# Reading a nanobody interface on a winged helix-turn-helix regulator

The nanobody covers a mixed surface on this bacterial winged helix-turn-helix transcriptional regulator: a pair of strands, the loop that follows them, parts of nearby helices and the C-terminal tail.

Target sequence: MSEWTFLTNHARVLMQLANQSQITARDLSSLIGITERSVRSIIADLEAEGYIEKLKEGRRVNYKIHTKLPFRHPTQKDHSIEKLLKALGCKPAK

Starting nanobody: QVQLQESGGGLVQAGGSLRLSCAASGNIDSNSLMGWYRQAPGKEREFVAGITSKGIAGYADSVKGRFTISRDNAKNTVYLQMNSLKPEDTAVYYCAVERIDYDYAWSDDYYWGQGTQVTVSS

This is the structural model for those sequences.
Amino acid sequence: MSEWTFLTNHARVLMQLANQSQITARDLSSLIGITERSVRSIIADLEAEGYIEKLKEGRRVNYKIHTKLPFRHPTQKDHSIEKLLKALGCKPAK
Amino acid sequence: QVQLQESGGGLVQAGGSLRLSCAASGNIDSNSLMGWYRQAPGKEREFVAGITSKGIAGYADSVKGRFTISRDNAKNTVYLQMNSLKPEDTAVYYCAVERIDYDYAWSDDYYWGQGTQVTVSS
Repeated sequence: MSEWTFLTNHARVLMQLANQSQITARDLSSLIGITERSVRSIIADLEAEGYIEKLKEGRRVNYKIHTKLPFRHPTQKDHSIEKLLKALGCKPAK
Repeated sequence: QVQLQESGGGLVQAGGSLRLSCAASGNIDSNSLMGWYRQAPGKEREFVAGITSKGIAGYADSVKGRFTISRDNAKNTVYLQMNSLKPEDTAVYYCAVERIDYDYAWSDDYYWGQGTQVTVSS
């Protein structure tokens, strides 16, 4: 039996990337409770819309989030996704 | 250091067009989001448009369909084509370039231009 929650898995992936720029698809899969295939699909969706970019620095892969871009749905399009992150307590951290 | 030079502002009649440019010099990250904000008298600075290095653009709802953002990565320059201008678009327009810190997935740090005035008369 599935239970509803307030946030989509896209939002959950975004929040985890905001907290850990080098988190792996395996770690995301474990934390969120979805398959690695689903994690990679969500990452691809976020990349396609420009919300995240996968950046390499040497051998490390970092995710960068472009938080000033607006939400996609018209009911929230006057707001940037930064507001989601801040409302849920995500802060820039090393 | 990073310097942002805005140009293209001015006075225009409602229904008219303007094209803003912002050239970034210095050591900017090629992956930085570039964008435009505006601030009208007595109001807070608000997002207008942003564009990623791969050309993916986002717009505030109030300008969607009328404004087009573009960038030239080779010149580190961002443009804002403003069509069908309305008196409500009157503001100082600021160029903004994301400051990337690879130790963080995101930050509030941006480089800001000095602003260029856009005045739309009715």

Numbering runs sequentially along each chain, with no antibody scheme applied. Every structure and binding change here is computed from modelled interfaces, and none is measured.

At the start, the binder's CDR1 and CDR2 sit around the target's Gly50, Glu53, Leu55 and His66, while CDR3 stretches from the strands to the tail. Each design mutates the running best, initially this starting sequence.

## 1. Y102R/D108L/Y110I

Y102R/D108L/Y110I, scored against the target, gives a large predicted loss in affinity. Beforehand, these CDR3 positions pack on the target's Leu55, form a salt bridge with Lys86 and lean on Lys68, respectively. The variant has no reliable pose. Losing two rings and a charge pair could explain that, but the mutations can't be separated.

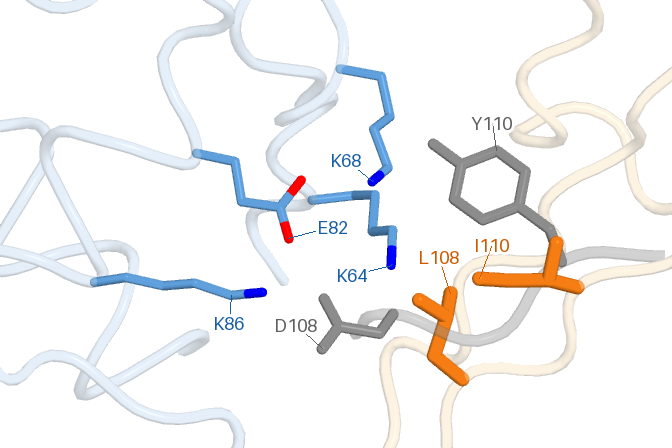
D108L and Y110I laid onto the earlier pose, with old side chains gray, new ones orange and target residues Lys64, Lys68, Glu82 and Lys86 blue. Each close-up shows one of several predicted models, with close polar atoms joined by dashes; the text counts only contacts that most of the models share.

## 2. G50E/T52I

G50E/T52I brings essentially no change in predicted binding. In CDR2, the new Glu50 reaches the target's His66 and Leu69, where glycine only grazed Leu69, and Ile52 trades the target's Gly50 for Glu53 and His66. Salt bridges appear elsewhere, but the binder's Ile56 loses its packing. The exchanges seem to cancel, and the starting design stays.

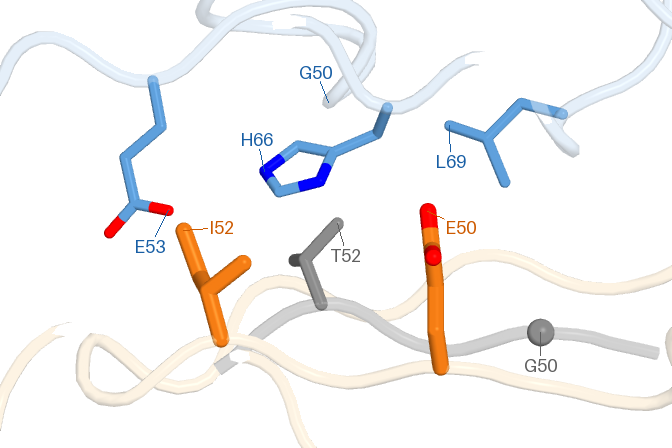
G50E and T52I beside the target's Gly50, Glu53, His66 and Leu69.

## 3. A105V

After A105V, the binder is expected to roughly match the running best. This CDR3 residue keeps its backbone hydrogen bond to the target's Ile65, adds one to Ala93, and exchanges packing on Ala18 for Val61, Tyr63 and Ile65. The extra contacts bring no clear benefit, so alanine stays.

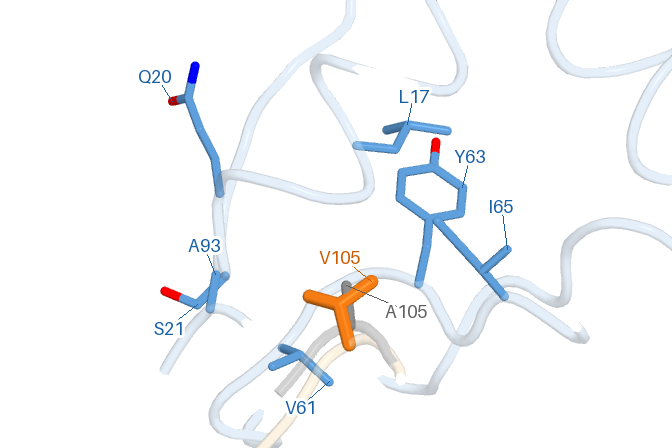
A105V among the target's Ser21, Val61, Tyr63, Ile65 and Ala93.

## 4. Y59L/W106Q

Carrying Y59L/W106Q, the binder is predicted to fall far short of the running best. Its Tyr59 only brushes the target's Pro70, whereas Trp106 in CDR3 nestles among Ala18, Thr67, Glu82, Leu85, Lys86, Cys90, Lys91 and Pro92. No convincing pose remains. Putting a flexible, polar glutamine in that largely nonpolar pocket is the likelier cause.

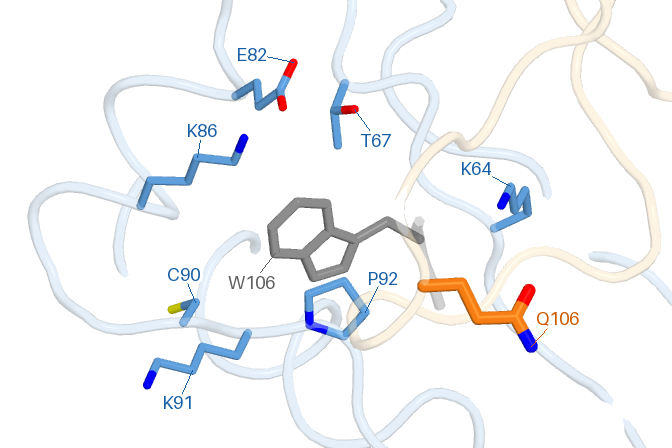
W106Q overlaid on the earlier pose, with the target's Thr67, Glu82, Cys90 and Pro92.

## 5. S53G/Y59F/D103E

S53G/Y59F/D103E leaves modelled affinity about where it was. The binder's Gly53 gives up serine's hydrogen bond to the target's Glu53, Phe59 skims Pro70 as tyrosine did, and Glu103 just reaches Ser21. These look like peripheral changes, and none is kept.

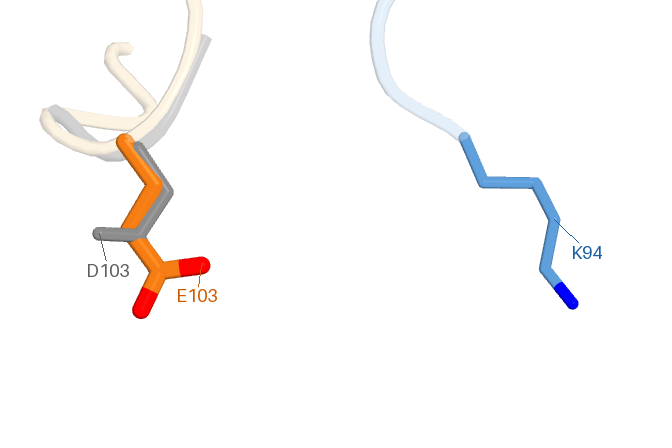
D103E with the target's Lys94.

## 6. S53K/W106G

S53K/W106G makes a much worse binder in the prediction, with no dependable pose. Lysine replaces the serine bonded to the target's Glu53, and glycine removes the whole ring from the pocket by Leu85 and Pro92. The empty pocket is my main suspect, though the lysine may contribute.

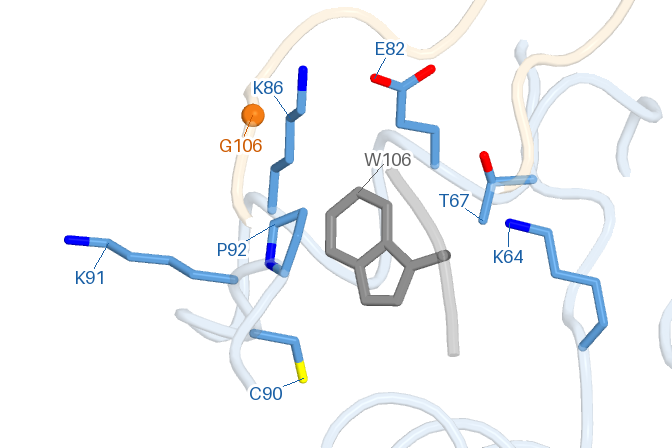
W106G placed on the earlier pose, near the target's Thr67, Glu82, Cys90 and Pro92.

## 7. W106V

After W106V, the model expects a loss in affinity relative to the running best. This time the binder's tryptophan changes alone, and its broad packing gives way to an uncertain pose. Hydrophobicity is apparently not enough: a short, branched valine probably cannot span the pocket from the target's Ala18 to Pro92.

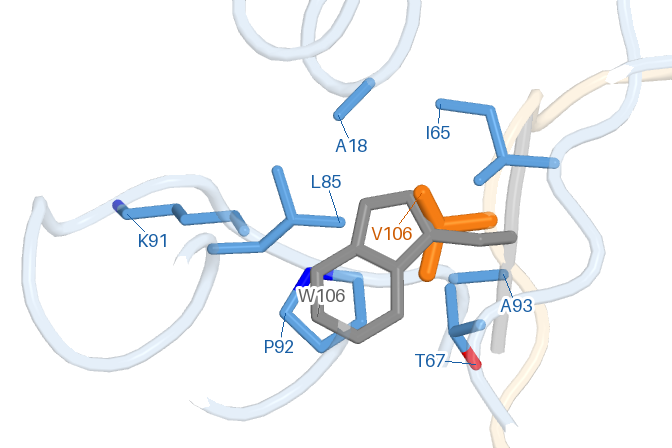
W106V with the target's Ala18, Thr67, Leu85 and Pro92.

## 8. Y59W/W106I/D108Y

With Y59W/W106I/D108Y, the binder is predicted to underperform the running best and cannot be placed confidently. The mutations enlarge a marginal contact with the target's Pro70, shrink the pocket residue and remove the salt bridge to Lys86. The result fits isoleucine being too small, although it does not isolate that effect.

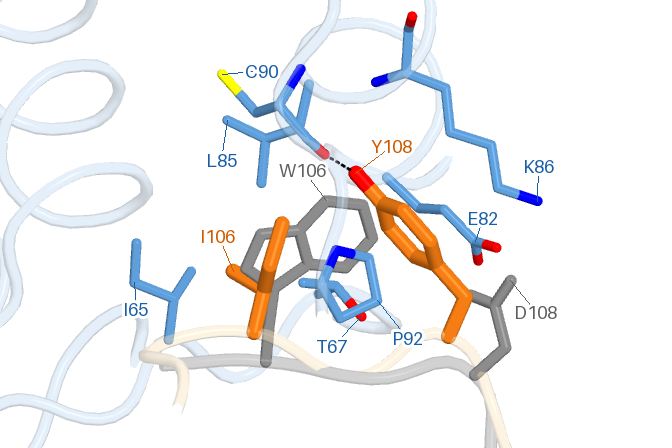
W106I and D108Y near the target's Glu82, Leu85, Lys86 and Pro92.

## 9. Y102W/Y110M

Y102W/Y110M scores as a gain in predicted affinity and becomes the running best. Where the binder's Tyr102 packed only on the target's Leu55, tryptophan also covers Asn62 and Lys64. Met110 keeps the Lys68 contact, while the binder's Asn31 eases off Leu55. A broader ring lying across the strands plausibly explains the gain, though methionine may share the credit.

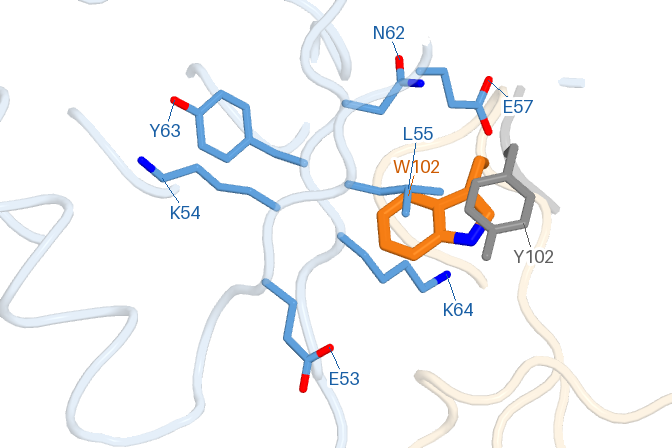
Y102W against the target's Leu55, Asn62, Tyr63 and Lys64.

## 10. N31K

N31K gives a better binder by the model's estimate, and it is carried forward. In CDR1, asparagine hardly reached the target, but lysine packs on Glu53 and hydrogen bonds to the backbone of the target's Lys54. A long, positive side chain should suit this acidic strand edge. The binder's own Lys54 also gains a salt bridge to Glu47, and its Trp102 picks up the target's Glu53.

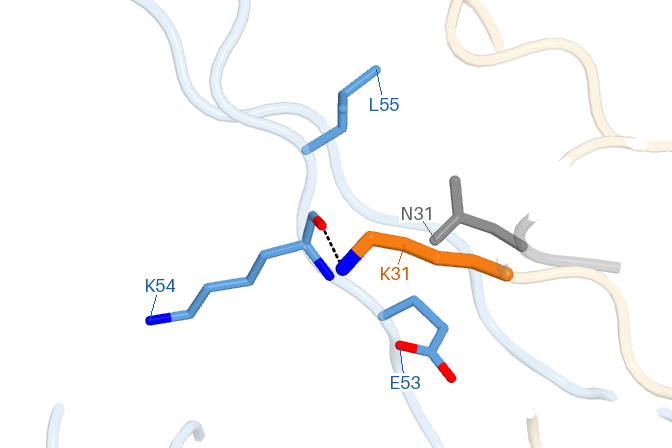
N31K beside the target's Glu53, Lys54 and Leu55.

## 11. D101N/D103S/W106Y

After D101N/D103S/W106Y, the binder is expected to gain affinity over the running best, and it takes over that role. Its Tyr106 retains most of tryptophan's packing, loses the target's Lys86 and adds Ala18, with a hydrogen bond to Glu82 replacing one to Thr67.

The binder's Asn101 makes no lasting contact, and Ser103 keeps the backbone hydrogen bond to the target's Ser21. A ring with a polar tip seems to suit the pocket's acidic rim, but removing two negative charges may also help.

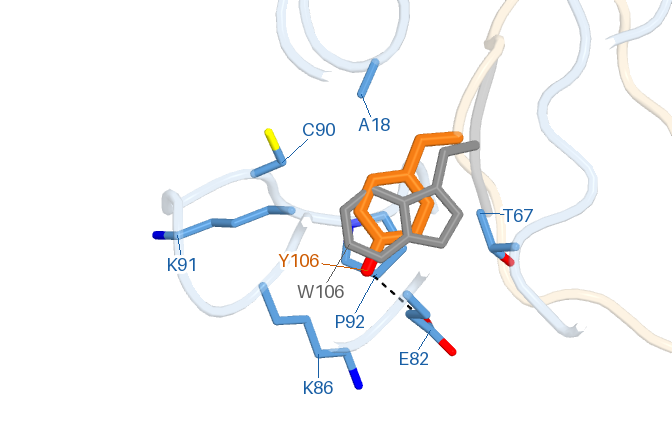
W106Y among the target's Ala18, Thr67, Glu82, Cys90 and Pro92.

## 12. K31P/G50I

Carrying K31P/G50I, the binder is predicted to trail the running best by a wide margin, with no trustworthy pose. Proline removes lysine's contact with the target's Glu53 and constrains CDR1, while isoleucine adds bulk near Leu69. Glutamate was tolerated at binder position 50 in design 2, so any problem there is probably more than size.

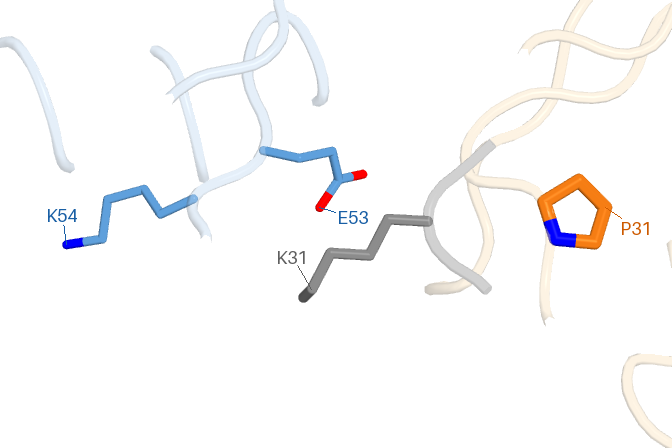
K31P superimposed on the earlier pose, with the target's Glu53 and Lys54.

## 13. L33V/W102F

L33V/W102F comes out as a large loss in computed affinity, and the pose is unresolved. Both mutations shrink packing residues: the binder's Leu33 rests on the target's His66 and Leu69, and Trp102 by now spans Glu53 to Leu55 and Asn62 to Lys64. Since tyrosine at 102 supported a pose earlier, the smaller ring may not be the whole story.

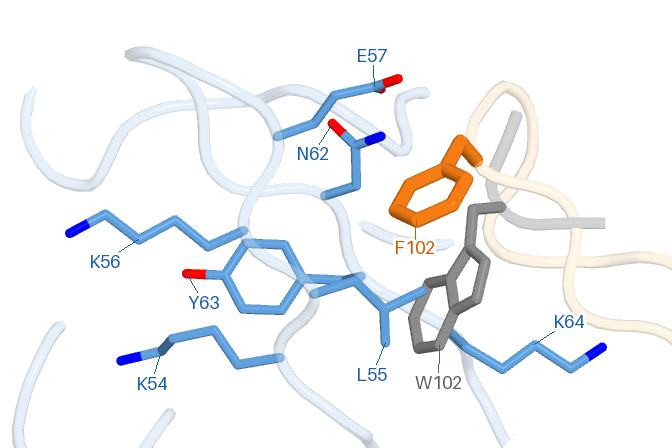
W102F with the target's Lys54, Leu55, Asn62, Tyr63 and Lys64.

## 14. E98S/Y106N

E98S/Y106N is modelled as a far weaker binder, without a credible pose. In CDR3, Glu98 packs on the target's Lys64 and hydrogen bonds to His66, and serine is probably too short to do the same. Asn106 offers polarity but no ring to fill the pocket. Either could account for the drop.

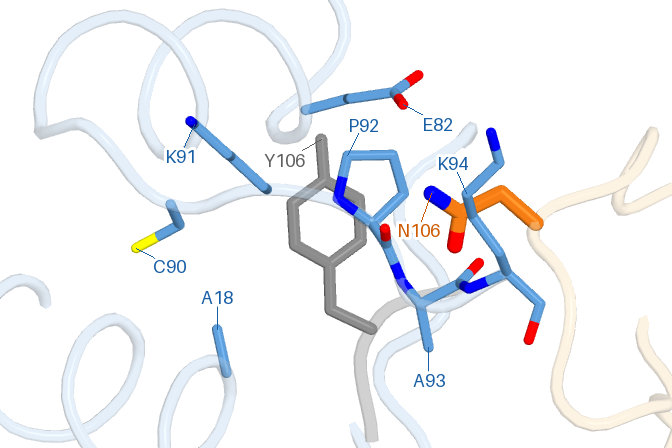
Y106N set onto the earlier pose, near the target's Ala18, Glu82, Cys90 and Pro92.

## 15. N101D/W102Y/Y106W

After N101D/W102Y/Y106W, which restores three starting residues, predicted affinity falls well below the running best. The binder's Tyr102 touches the target's Leu55 and Glu57 but loses most of tryptophan's coverage of the strands. Trp106 fills the pocket without the hydrogen bond to Glu82, and Asp101 gains a backbone hydrogen bond to Lys64. This supports the interpretations of designs 9 and 11 without separating them.

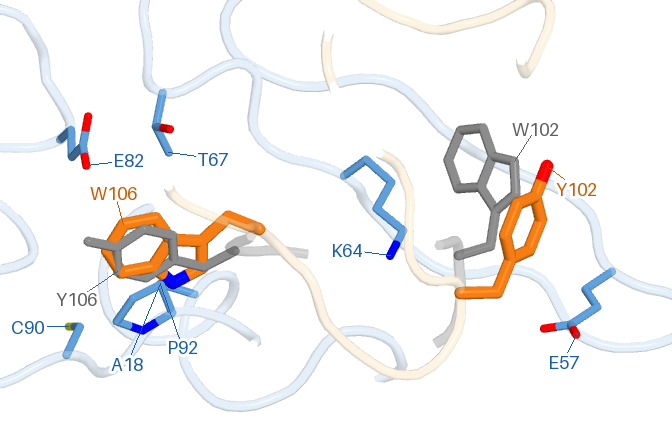
W102Y and Y106W with the target's Glu57, Lys64, Thr67, Glu82 and Pro92.

## 16. S53R/E98R/Y104F

With S53R/E98R/Y104F, the binder is expected to do far worse than the running best, and no firm pose emerges. Its Ser53 was only lightly touching the target's Glu53, and Tyr104 rested on Ala93. Arg98 reverses a charge beside the target's Lys64 and His66, making repulsion a reasonable but unproven explanation.

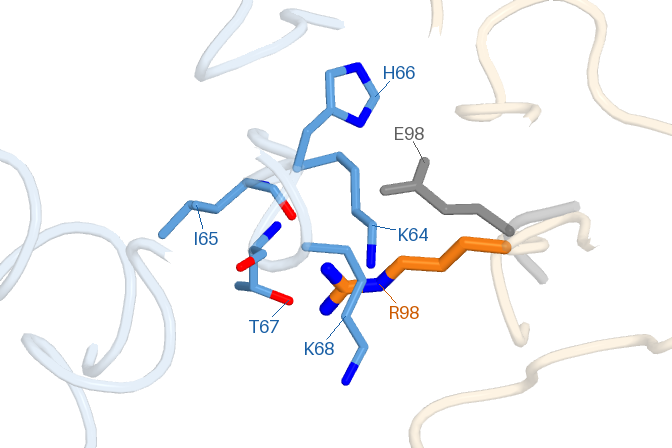
E98R mapped onto the earlier pose, alongside the target's Lys64, His66 and Lys68.

## What this target wants from a binder

The overall best is design 11, which carries N31K/D101N/Y102W/D103S/W106Y/Y110M. It has a confidently modelled interface and is predicted to bind much better than the start.

Final sequence: QVQLQESGGGLVQAGGSLRLSCAASGNIDSKSLMGWYRQAPGKEREFVAGITSKGIAGYADSVKGRFTISRDNAKNTVYLQMNSLKPEDTAVYYCAVERINWSYAYSDDMYWGQGTQVTVSS

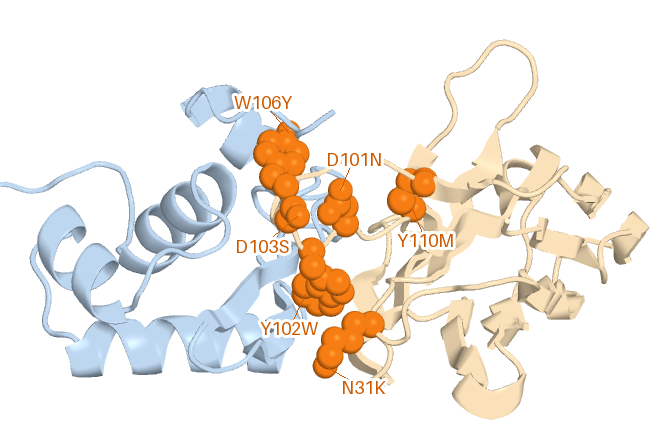
The final complex, with the target pale blue, the binder pale orange and side chains that differ from the start as orange spheres.

The predictions favor two aromatic anchors in CDR3. Binder position 106 needs a large ring in the pocket by the target's Leu85, Cys90 and Pro92, with tyrosine also able to hydrogen bond to Glu82. Position 102 does best with tryptophan spread over the target's Leu55, Asn62 and Lys64.

Around those anchors, the model favors lysine at binder position 31 facing the target's Glu53, the only gain traced to a single mutation. Keeping the binder's Glu98 by the target's Lys64 and His66, and its Leu33 on His66 and Leu69, also looks prudent, although neither was changed alone. Binder position 105 accepts alanine or valine, both holding the backbone hydrogen bond to the target's Ile65.

Avoid non-aromatic residues at 106, since every design with one is predicted to bind worse. On less direct evidence, avoid a smaller ring at 102, proline at 31, and a short or positive side chain at 98.